# Substitutions in a nanobody against a halobacterial output domain

An acidic protein surface poses a chemical problem for a binder. Carboxylates are costly to strip of water unless they receive polar partners, while the nonpolar groups between them are best covered closely. The target here, a halobacterial output domain-containing protein from Natrialbaceae, presented such a mixture across its helices, strands and loops.

Target sequence: MPASNGDSDDANESSVLERRYDERTTASIAVVESIAAAEGVDPTAIEDEYGATLLDSVDPKALDTLVGDGDGGGTVAVEFVFLDYRVRVDDAGRIRIFDDDR

Starting nanobody (VHH): EVQLLESGGGEVQPGGSLRLSCAASGFTFSKRAMSWYRQAPGKQREWVSTISRGGRTKYAESVKGRFTISRDNAKNTLYLQMSSLRAEDTAVYYCATIKPVFDDPKDPDSFYWGQGTLVTVKP

A model of the two together, with the target as the first chain:
Amino acid sequence: MPASNGDSDDANESSVLERRYDERTTASIAVVESIAAAEGVDPTAIEDEYGATLLDSVDPKALDTLVGDGDGGGTVAVEFVFLDYRVRVDDAGRIRIFDDDR
Amino acid sequence: EVQLLESGGGEVQPGGSLRLSCAASGFTFSKRAMSWYRQAPGKQREWVSTISRGGRTKYAESVKGRFTISRDNAKNTLYLQMSSLRAEDTAVYYCATIKPVFDDPKDPDSFYWGQGTLVTVKP
Repeated sequence: MPASNGDSDDANESSVLERRYDERTTASIAVVESIAAAEGVDPTAIEDEYGATLLDSVDPKALDTLVGDGDGGGTVAVEFVFLDYRVRVDDAGRIRIFDDDR
Repeated sequence: EVQLLESGGGEVQPGGSLRLSCAASGFTFSKRAMSWYRQAPGKQREWVSTISRGGRTKYAESVKGRFTISRDNAKNTLYLQMSSLRAEDTAVYYCATIKPVFDDPKDPDSFYWGQGTLVTVKP
């Protein structure tokens, strides 16, 4: 019997941002857009000015394949670090971004 | 509740300077990127400048070299030092930060906005 884990869903405490993705905006694209939003820059600035791509941290195609278009039951999650953010993506269409204290 | 309160606007001659302030409350200021936007009469609101949580700054091309964004995390205050002002800088200036939960970062409703402070550069 699956139960919701309220501790992991608290967007107000340590998370910087939370956003949804779906079939219109794949998880990999939405992650880059979310990091750009957290930094207050256009998504193209991530590569152009930070010199970073998502591939440095996770294979975008692999991420998209694992989590799909966000219509799952929340049983698959991927976590990685990108640009000093800890990023968590689940197959229920949720992207959560946290500070990485490194 | 989140509040952003801009101040420091006024009238100035071309070539003059103004310093805008934005007092922030209701969120952890030091963990958020902060931005200035402006809206001239009859025009769309446009991005002016952003400072990241770590202090990295970015500017619209039209203001680069003339405006300086800064923040004081101890005072929860964002600043915009404007120099070499021109008539086209006349606008209402808004302090903004993205909401912690949002659907589309291009949607203005994804942001918290201040009330704005008017800057008028006399022709």

All structures and changes in binding were computed, and none was checked by experiment. Numbering runs sequentially along each chain and follows no antibody scheme. Each variant made one substitution in the incumbent, the best design up to that point.

## K106F

Lys106 in the binder's CDR3 only grazed target Glu33. Replacing it with phenylalanine was expected to leave affinity intact. The ring rested against target Pro43, but this contact apparently added little, and lysine was kept.

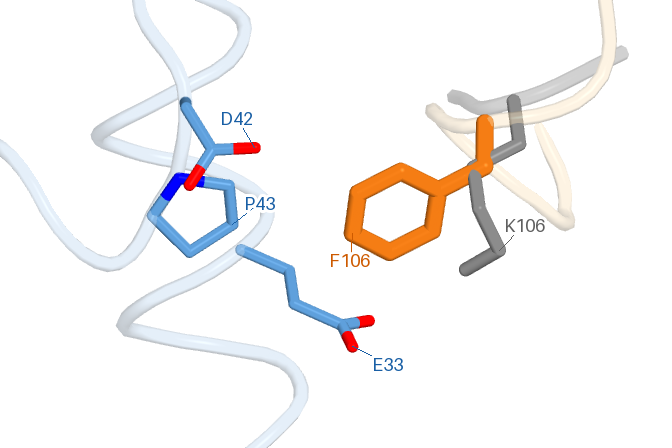
K106F, with the old side chain in gray, the new one in orange, and target Glu33, Asp42 and Pro43 in blue. Here and below, any dashes link polar atoms that lie close in one sampled model; only those that persist from model to model count as bonds in the text.

## F102E

Phe102 in CDR3 lay against target Leu17, Arg19, Ser34 and Ala37, and its backbone hydrogen-bonded to that of Glu18. Glutamate here made a likely poorer binder than the incumbent. The variant could not be placed reliably on the target. A carboxylate plausibly suited this partly nonpolar patch badly.

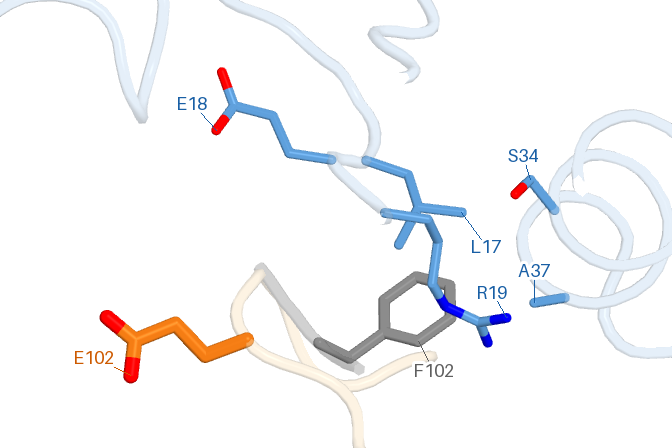
F102E with target Leu17, Glu18, Arg19, Ser34 and Ala37.

## R32Y

Arg32 in CDR1 made only marginal contact with target Val16. Benchmarked against the incumbent, the tyrosine variant ranked higher for predicted binding and was carried forward. Tyr32 packed against Val16 and hydrogen-bonded to its backbone. Tyrosine probably suited this strand because it offered both a rigid nonpolar face and a hydrogen-bonding group.

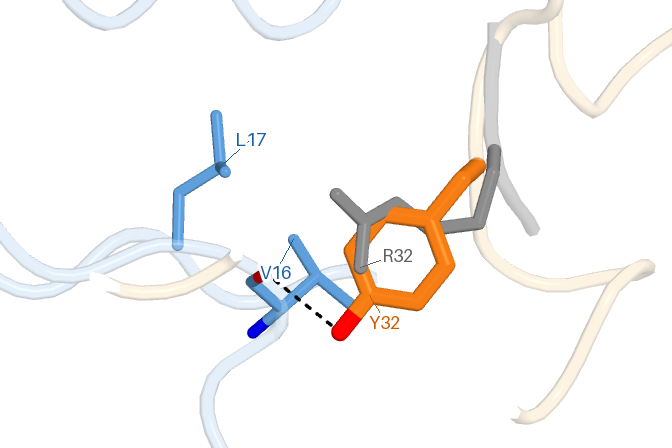
R32Y with target Val16 and Leu17.

## P100Y

Pro100 in CDR3 shared a main-chain hydrogen bond with target Glu18. Tyrosine in its place was expected to lower affinity. Yet Tyr100 kept that bond, covered target Ser15, Val16 and Leu17, and hydrogen-bonded to Ser15, while binder Phe102 gained a main-chain bond to target Arg20. These added contacts did not explain the decline.

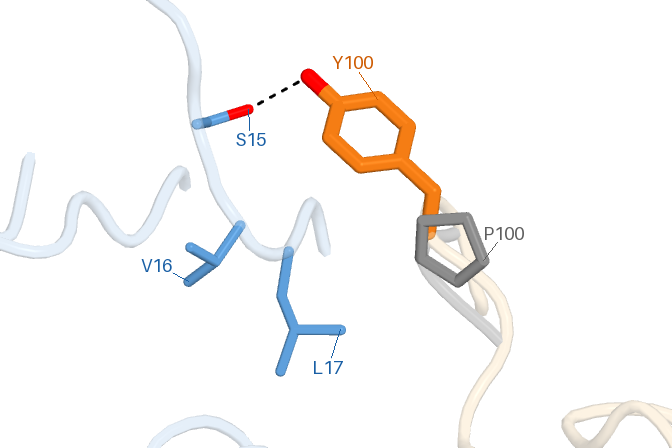
P100Y with target Ser15, Val16 and Leu17.

## A33G

Ala33 in CDR1 sat against target Glu39. Trimming it to glycine gave a likely far poorer binder than the incumbent, with no dependable model of the complex. Losing the methyl group may have both removed a close contact and loosened the loop, since glycine allows many more backbone conformations.

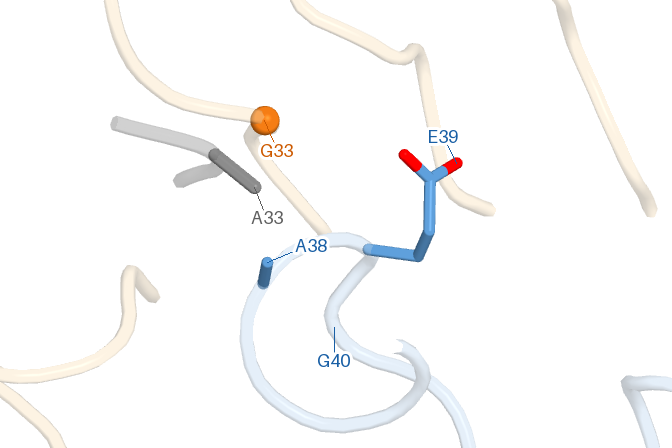
A33G with target Ala38, Glu39 and Gly40.

## F102I

Binder Phe102, still spanning target Leu17, Arg19, Ser34 and Ala37, was next changed to isoleucine. This variant ranked above the incumbent in predicted binding and replaced it.

Ile102 retained the packing with Leu17 and Arg19 and the main-chain bond to target Glu18, but no longer reached the two helix residues. Elsewhere, binder Arg53 regained a hydrogen bond to the backbone of target Asp84 that the starting design had also made. A compact hydrophobic side chain may have let the binder settle better along the strand.

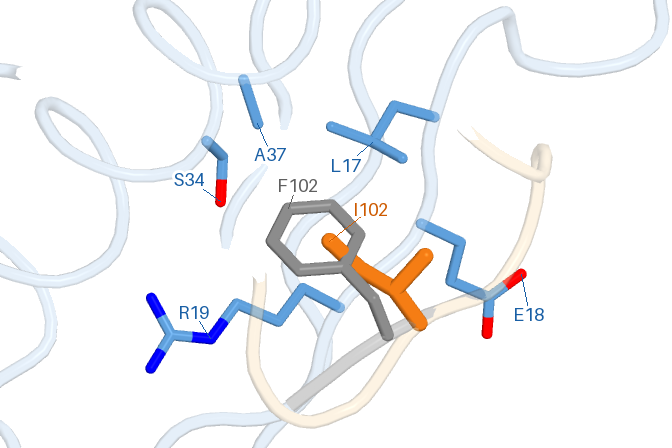
F102I with target Leu17, Glu18, Arg19, Ser34 and Ala37.

## I98N

Ile98 in CDR3 bridged Leu17 on a target strand and Ala37 on a target helix. Asparagine here was expected to lower affinity sharply. No trustworthy bound arrangement emerged. The two side chains are similar in size, so the likely fault was a polar amide facing groups that could not replace its bonds to water.

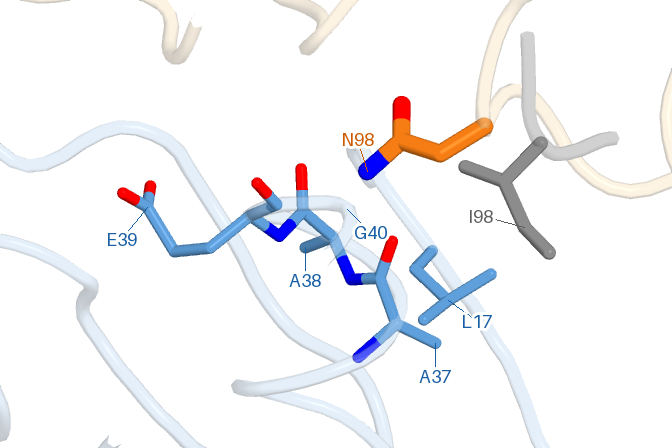
I98N laid onto the earlier design's pose, with target Leu17, Ala37, Ala38, Glu39 and Gly40.

## K58H

Lys58 in CDR2 lay along target Glu49 and formed a salt bridge with it. Histidine gave a likely better binder than the incumbent, and it was carried forward alongside Tyr32 and Ile102.

His58 hydrogen-bonded to target Glu49 and Tyr50 and packed against Val41 and Tyr50. Exposed salt bridges often contribute little because water competes for both charges. The imidazole probably did more by serving polar and nonpolar neighbors at once.

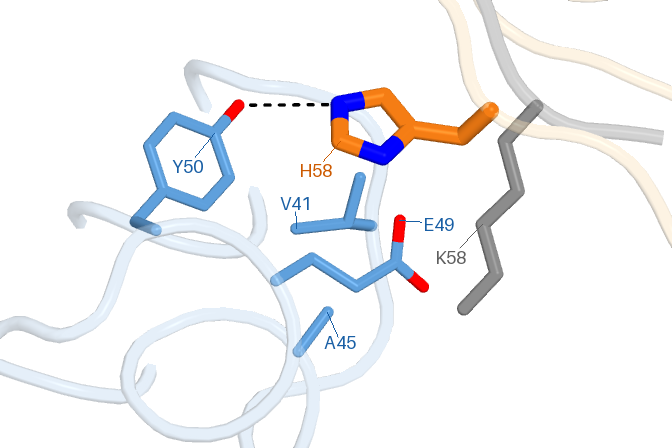
K58H with target Val41, Ala45, Glu49 and Tyr50.

## K31L

Lys31 in CDR1 had formed a salt bridge with target Asp99 in the starting design, but by now only brushed Asp99 and Val16. The leucine variant ranked level with the incumbent for predicted binding and was not adopted. Leu31 packed against Asp99, while binder Arg53 lost its hydrogen bond to target Tyr85, so small effects may have cancelled.

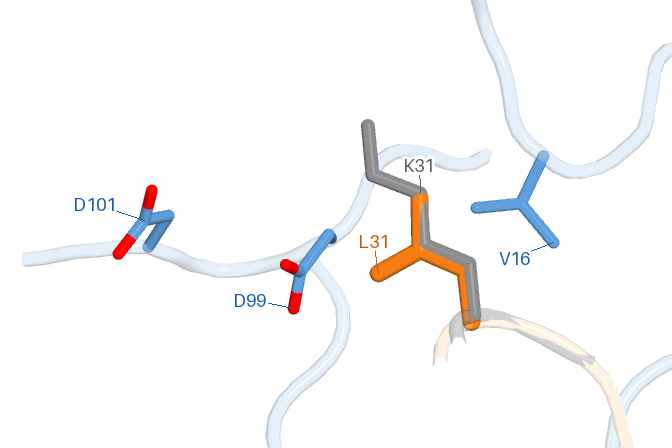
K31L with target Val16, Asp99 and Asp101.

## K31D

The same lightly engaged binder lysine was changed to aspartate, reversing its charge. Affinity was expected to hold steady. Asp31 sat near the like charge of target Asp99 but formed a salt bridge with the target's Arg102. With positive, nonpolar and negative residues all ranking alike, this position probably contributed little, and lysine stayed.

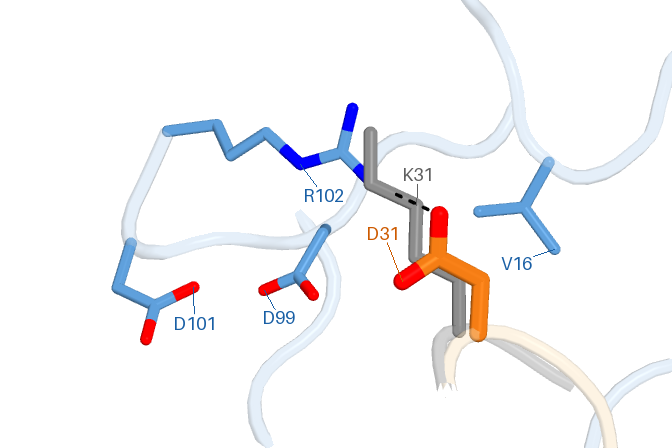
K31D with target Val16, Asp99, Asp101 and Arg102.

## P105R

Pro105 in CDR3 had only glancing contact with target Arg19, Glu33 and Ala37. Arginine made a likely much poorer binder than the incumbent.

Arg105 found no stable partner, and the loop's contacts shifted. Binder Ile102 lost its hold on target Leu17 and Glu18, and binder Asp103 its bond to Arg19. Instead, binder Lys99 and Pro100 bonded to Arg19, and binder Val101 leaned on Glu18. Proline's constrained ring had probably helped keep the loop in register.

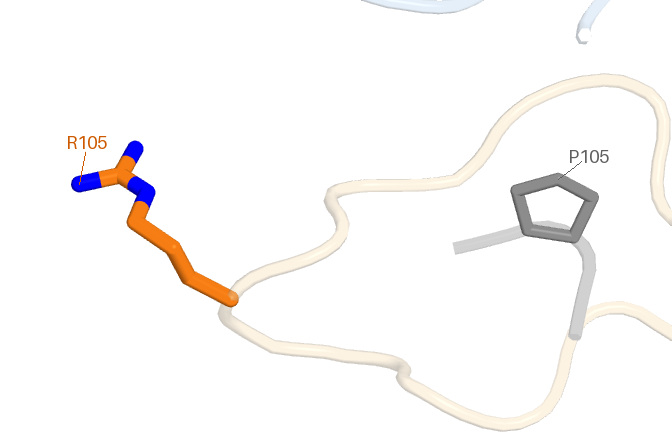
P105R, with the old binder laid onto the new pose and no target residue near enough to draw.

## I102W

Binder Ile102, in contact with target Leu17 and Arg19, was enlarged to tryptophan. Against the incumbent, this variant ranked lower for predicted binding. Trp102 kept the existing contacts and added target Glu33, Ser34 and Ala37, but binder Arg53 lost its bond to the target's Asp84 backbone. As with phenylalanine, a ring reaching the helix may have disturbed the fit elsewhere.

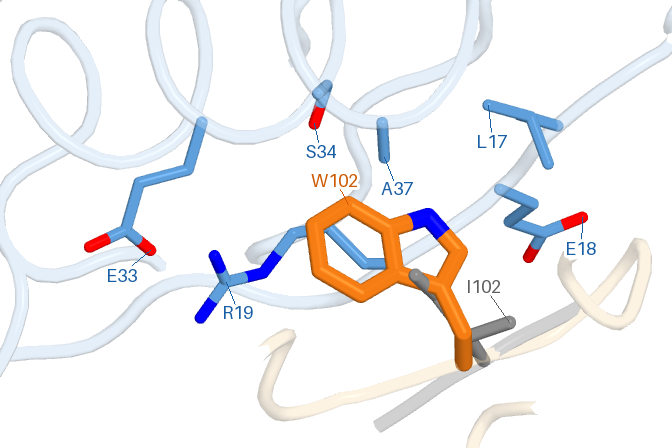
I102W with target Leu17, Glu18, Arg19, Glu33, Ser34 and Ala37.

## S35D

Ser35 in CDR1 scarcely reached target Gly40. Aspartate was expected to reduce affinity greatly. Asp35 touched Gly40 just as lightly, so the contacts offered no explanation. One possibility was the cost of confining a negative charge near an already acidic surface.

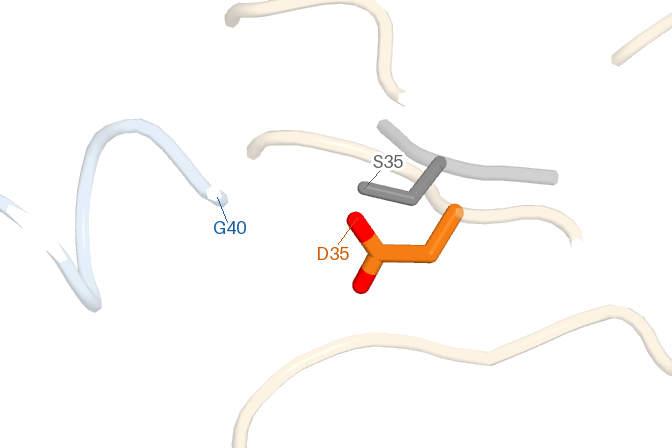
S35D with target Gly40.

## D103E

Asp103 in CDR3 made a backbone hydrogen bond with target Arg19. Lengthening it to glutamate gave a binder likely on par with the incumbent, and aspartate was retained. The bond persisted, apparently indifferent to side-chain length.

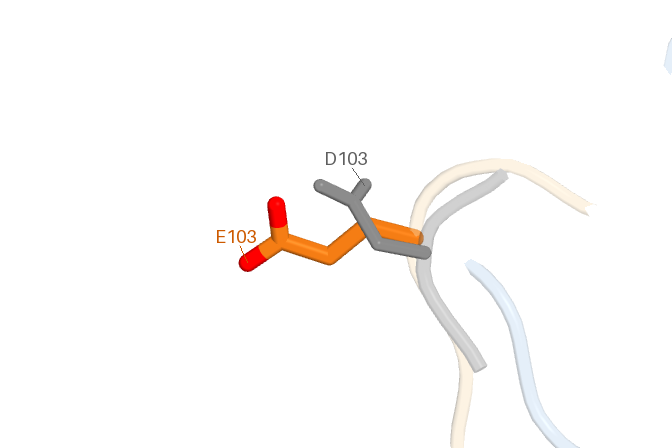
D103E, with no target residue near enough to draw.

## P105Q

Binder Pro105, at the fringe of target Arg19, Glu33 and Ala37, was changed to glutamine. The variant ranked far below the incumbent for predicted binding. Gln105 hydrogen-bonded to target Asp22, but binder Asp103 lost its bond to Arg19. A neutral and a charged replacement had now both fared badly, suggesting that the loss of proline itself was responsible.

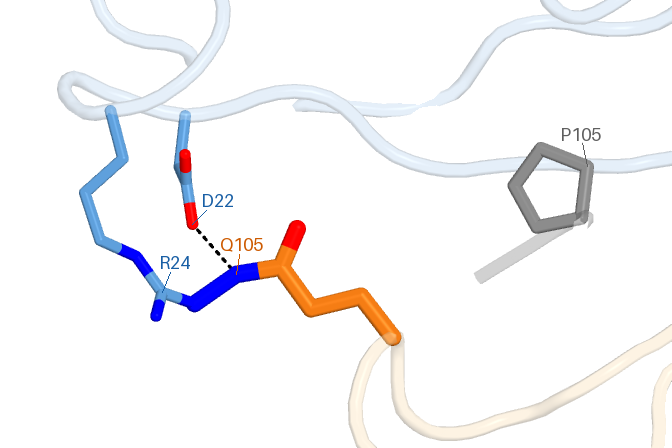
P105Q, with the old binder laid onto the new pose, beside target Asp22 and Arg24.

## R53Y

Arg53 in CDR2 formed a salt bridge with target Asp99, hydrogen-bonded to Tyr85 and the Asp84 backbone, and packed against Tyr85. Tyrosine was expected to leave affinity about unchanged. Tyr53 kept only the Tyr85 packing, so arginine's polar bonds may have barely repaid the cost of shedding water. The incumbent stood.

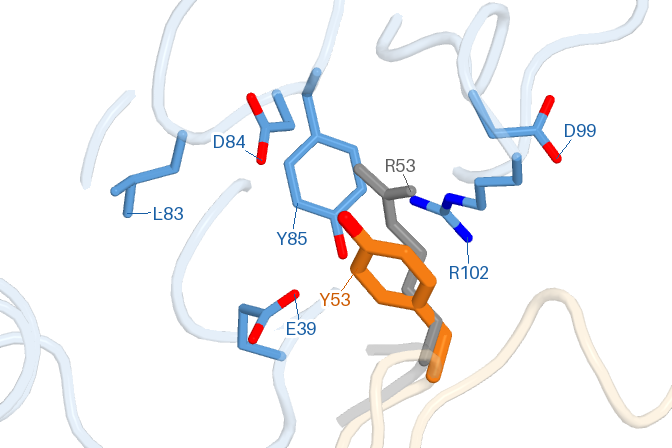
R53Y with target Glu39, Leu83, Asp84, Tyr85, Asp99 and Arg102.

## P100L

Binder Pro100, with its main-chain bond to target Glu18, was changed to leucine. The result likely bound about as well as the incumbent, and proline stayed. Leu100 kept the bond and covered target Ser15, Val16 and Leu17, but binder Tyr32 lost its hydrogen bond to Val16. The position seemed to tolerate moderate bulk without profit, whereas tyrosine may have been too large.

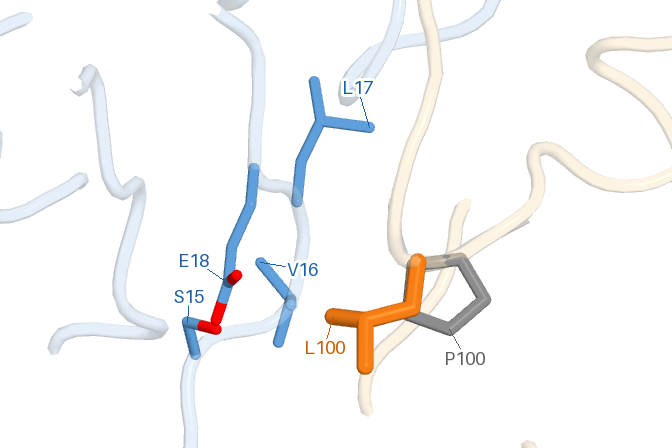
P100L with target Ser15, Val16, Leu17 and Glu18.

## D103N

Binder Asp103, linked by a backbone hydrogen bond to target Arg19, was neutralized to asparagine. The variant ranked about equally with the incumbent for predicted binding and was not adopted. The bond again survived, suggesting that it needed no side-chain charge.

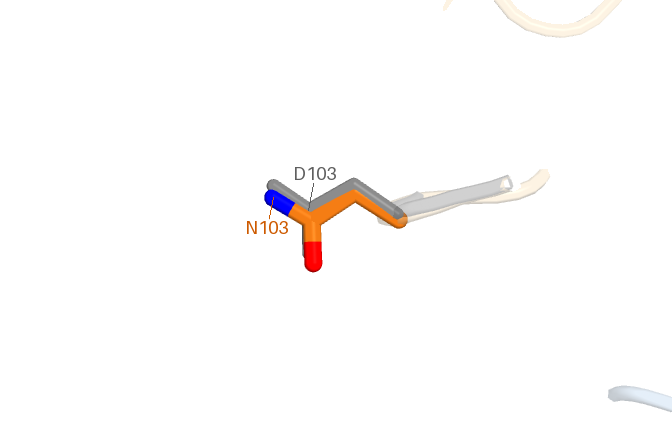
D103N, with no target residue near enough to draw.

## The design carrying R32Y, K58H and F102I

The best design overall combined these three substitutions. It ranked far above the start for predicted binding, and its interface was modelled with confidence.

Final sequence: EVQLLESGGGEVQPGGSLRLSCAASGFTFSKYAMSWYRQAPGKQREWVSTISRGGRTHYAESVKGRFTISRDNAKNTLYLQMSSLRAEDTAVYYCATIKPVIDDPKDPDSFYWGQGTLVTVKP

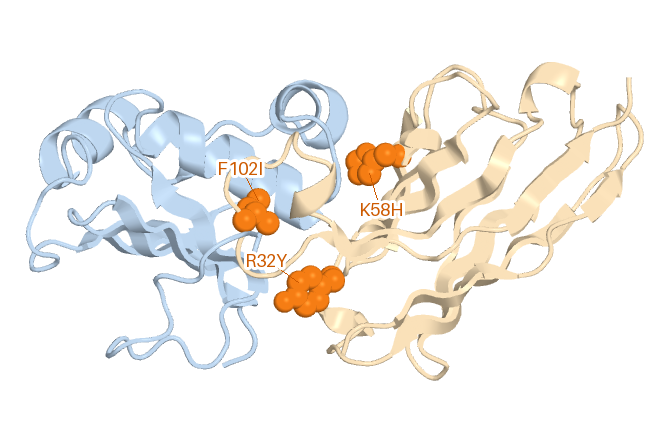
The whole final complex, with the target in pale blue, the binder in pale orange, and side chains that differ from the start as orange spheres.

## What this target wants from a binder

The predictions favored a CDR3 that paired its backbone with target Glu18 and placed aliphatic side chains around target Leu17, as binder Ile98 and Ile102 did. Proline at binder position 105 appeared to support that arrangement. In the other loops, they favored rings able to pack and hydrogen-bond together: Tyr32 at target Val16, and His58 at target Val41, Glu49 and Tyr50. Binder Ala33 was strongly preferred to glycine against target Glu39. Binder Thr50 and Arg56 also contacted target Gly40 and Tyr50, respectively, but were never varied.

Binder positions 31, 53, 103 and 106 tolerated the substitutions tried without predicted gain. The predictions most strongly disfavored glycine at 33, aspartate at 35, asparagine at 98 and either replacement of Pro105. They also disfavored tyrosine at 100 and glutamate or tryptophan at 102. Overall, they favored well-fitted side chains and a preserved loop shape over added bulk, even when that bulk touched more of the target.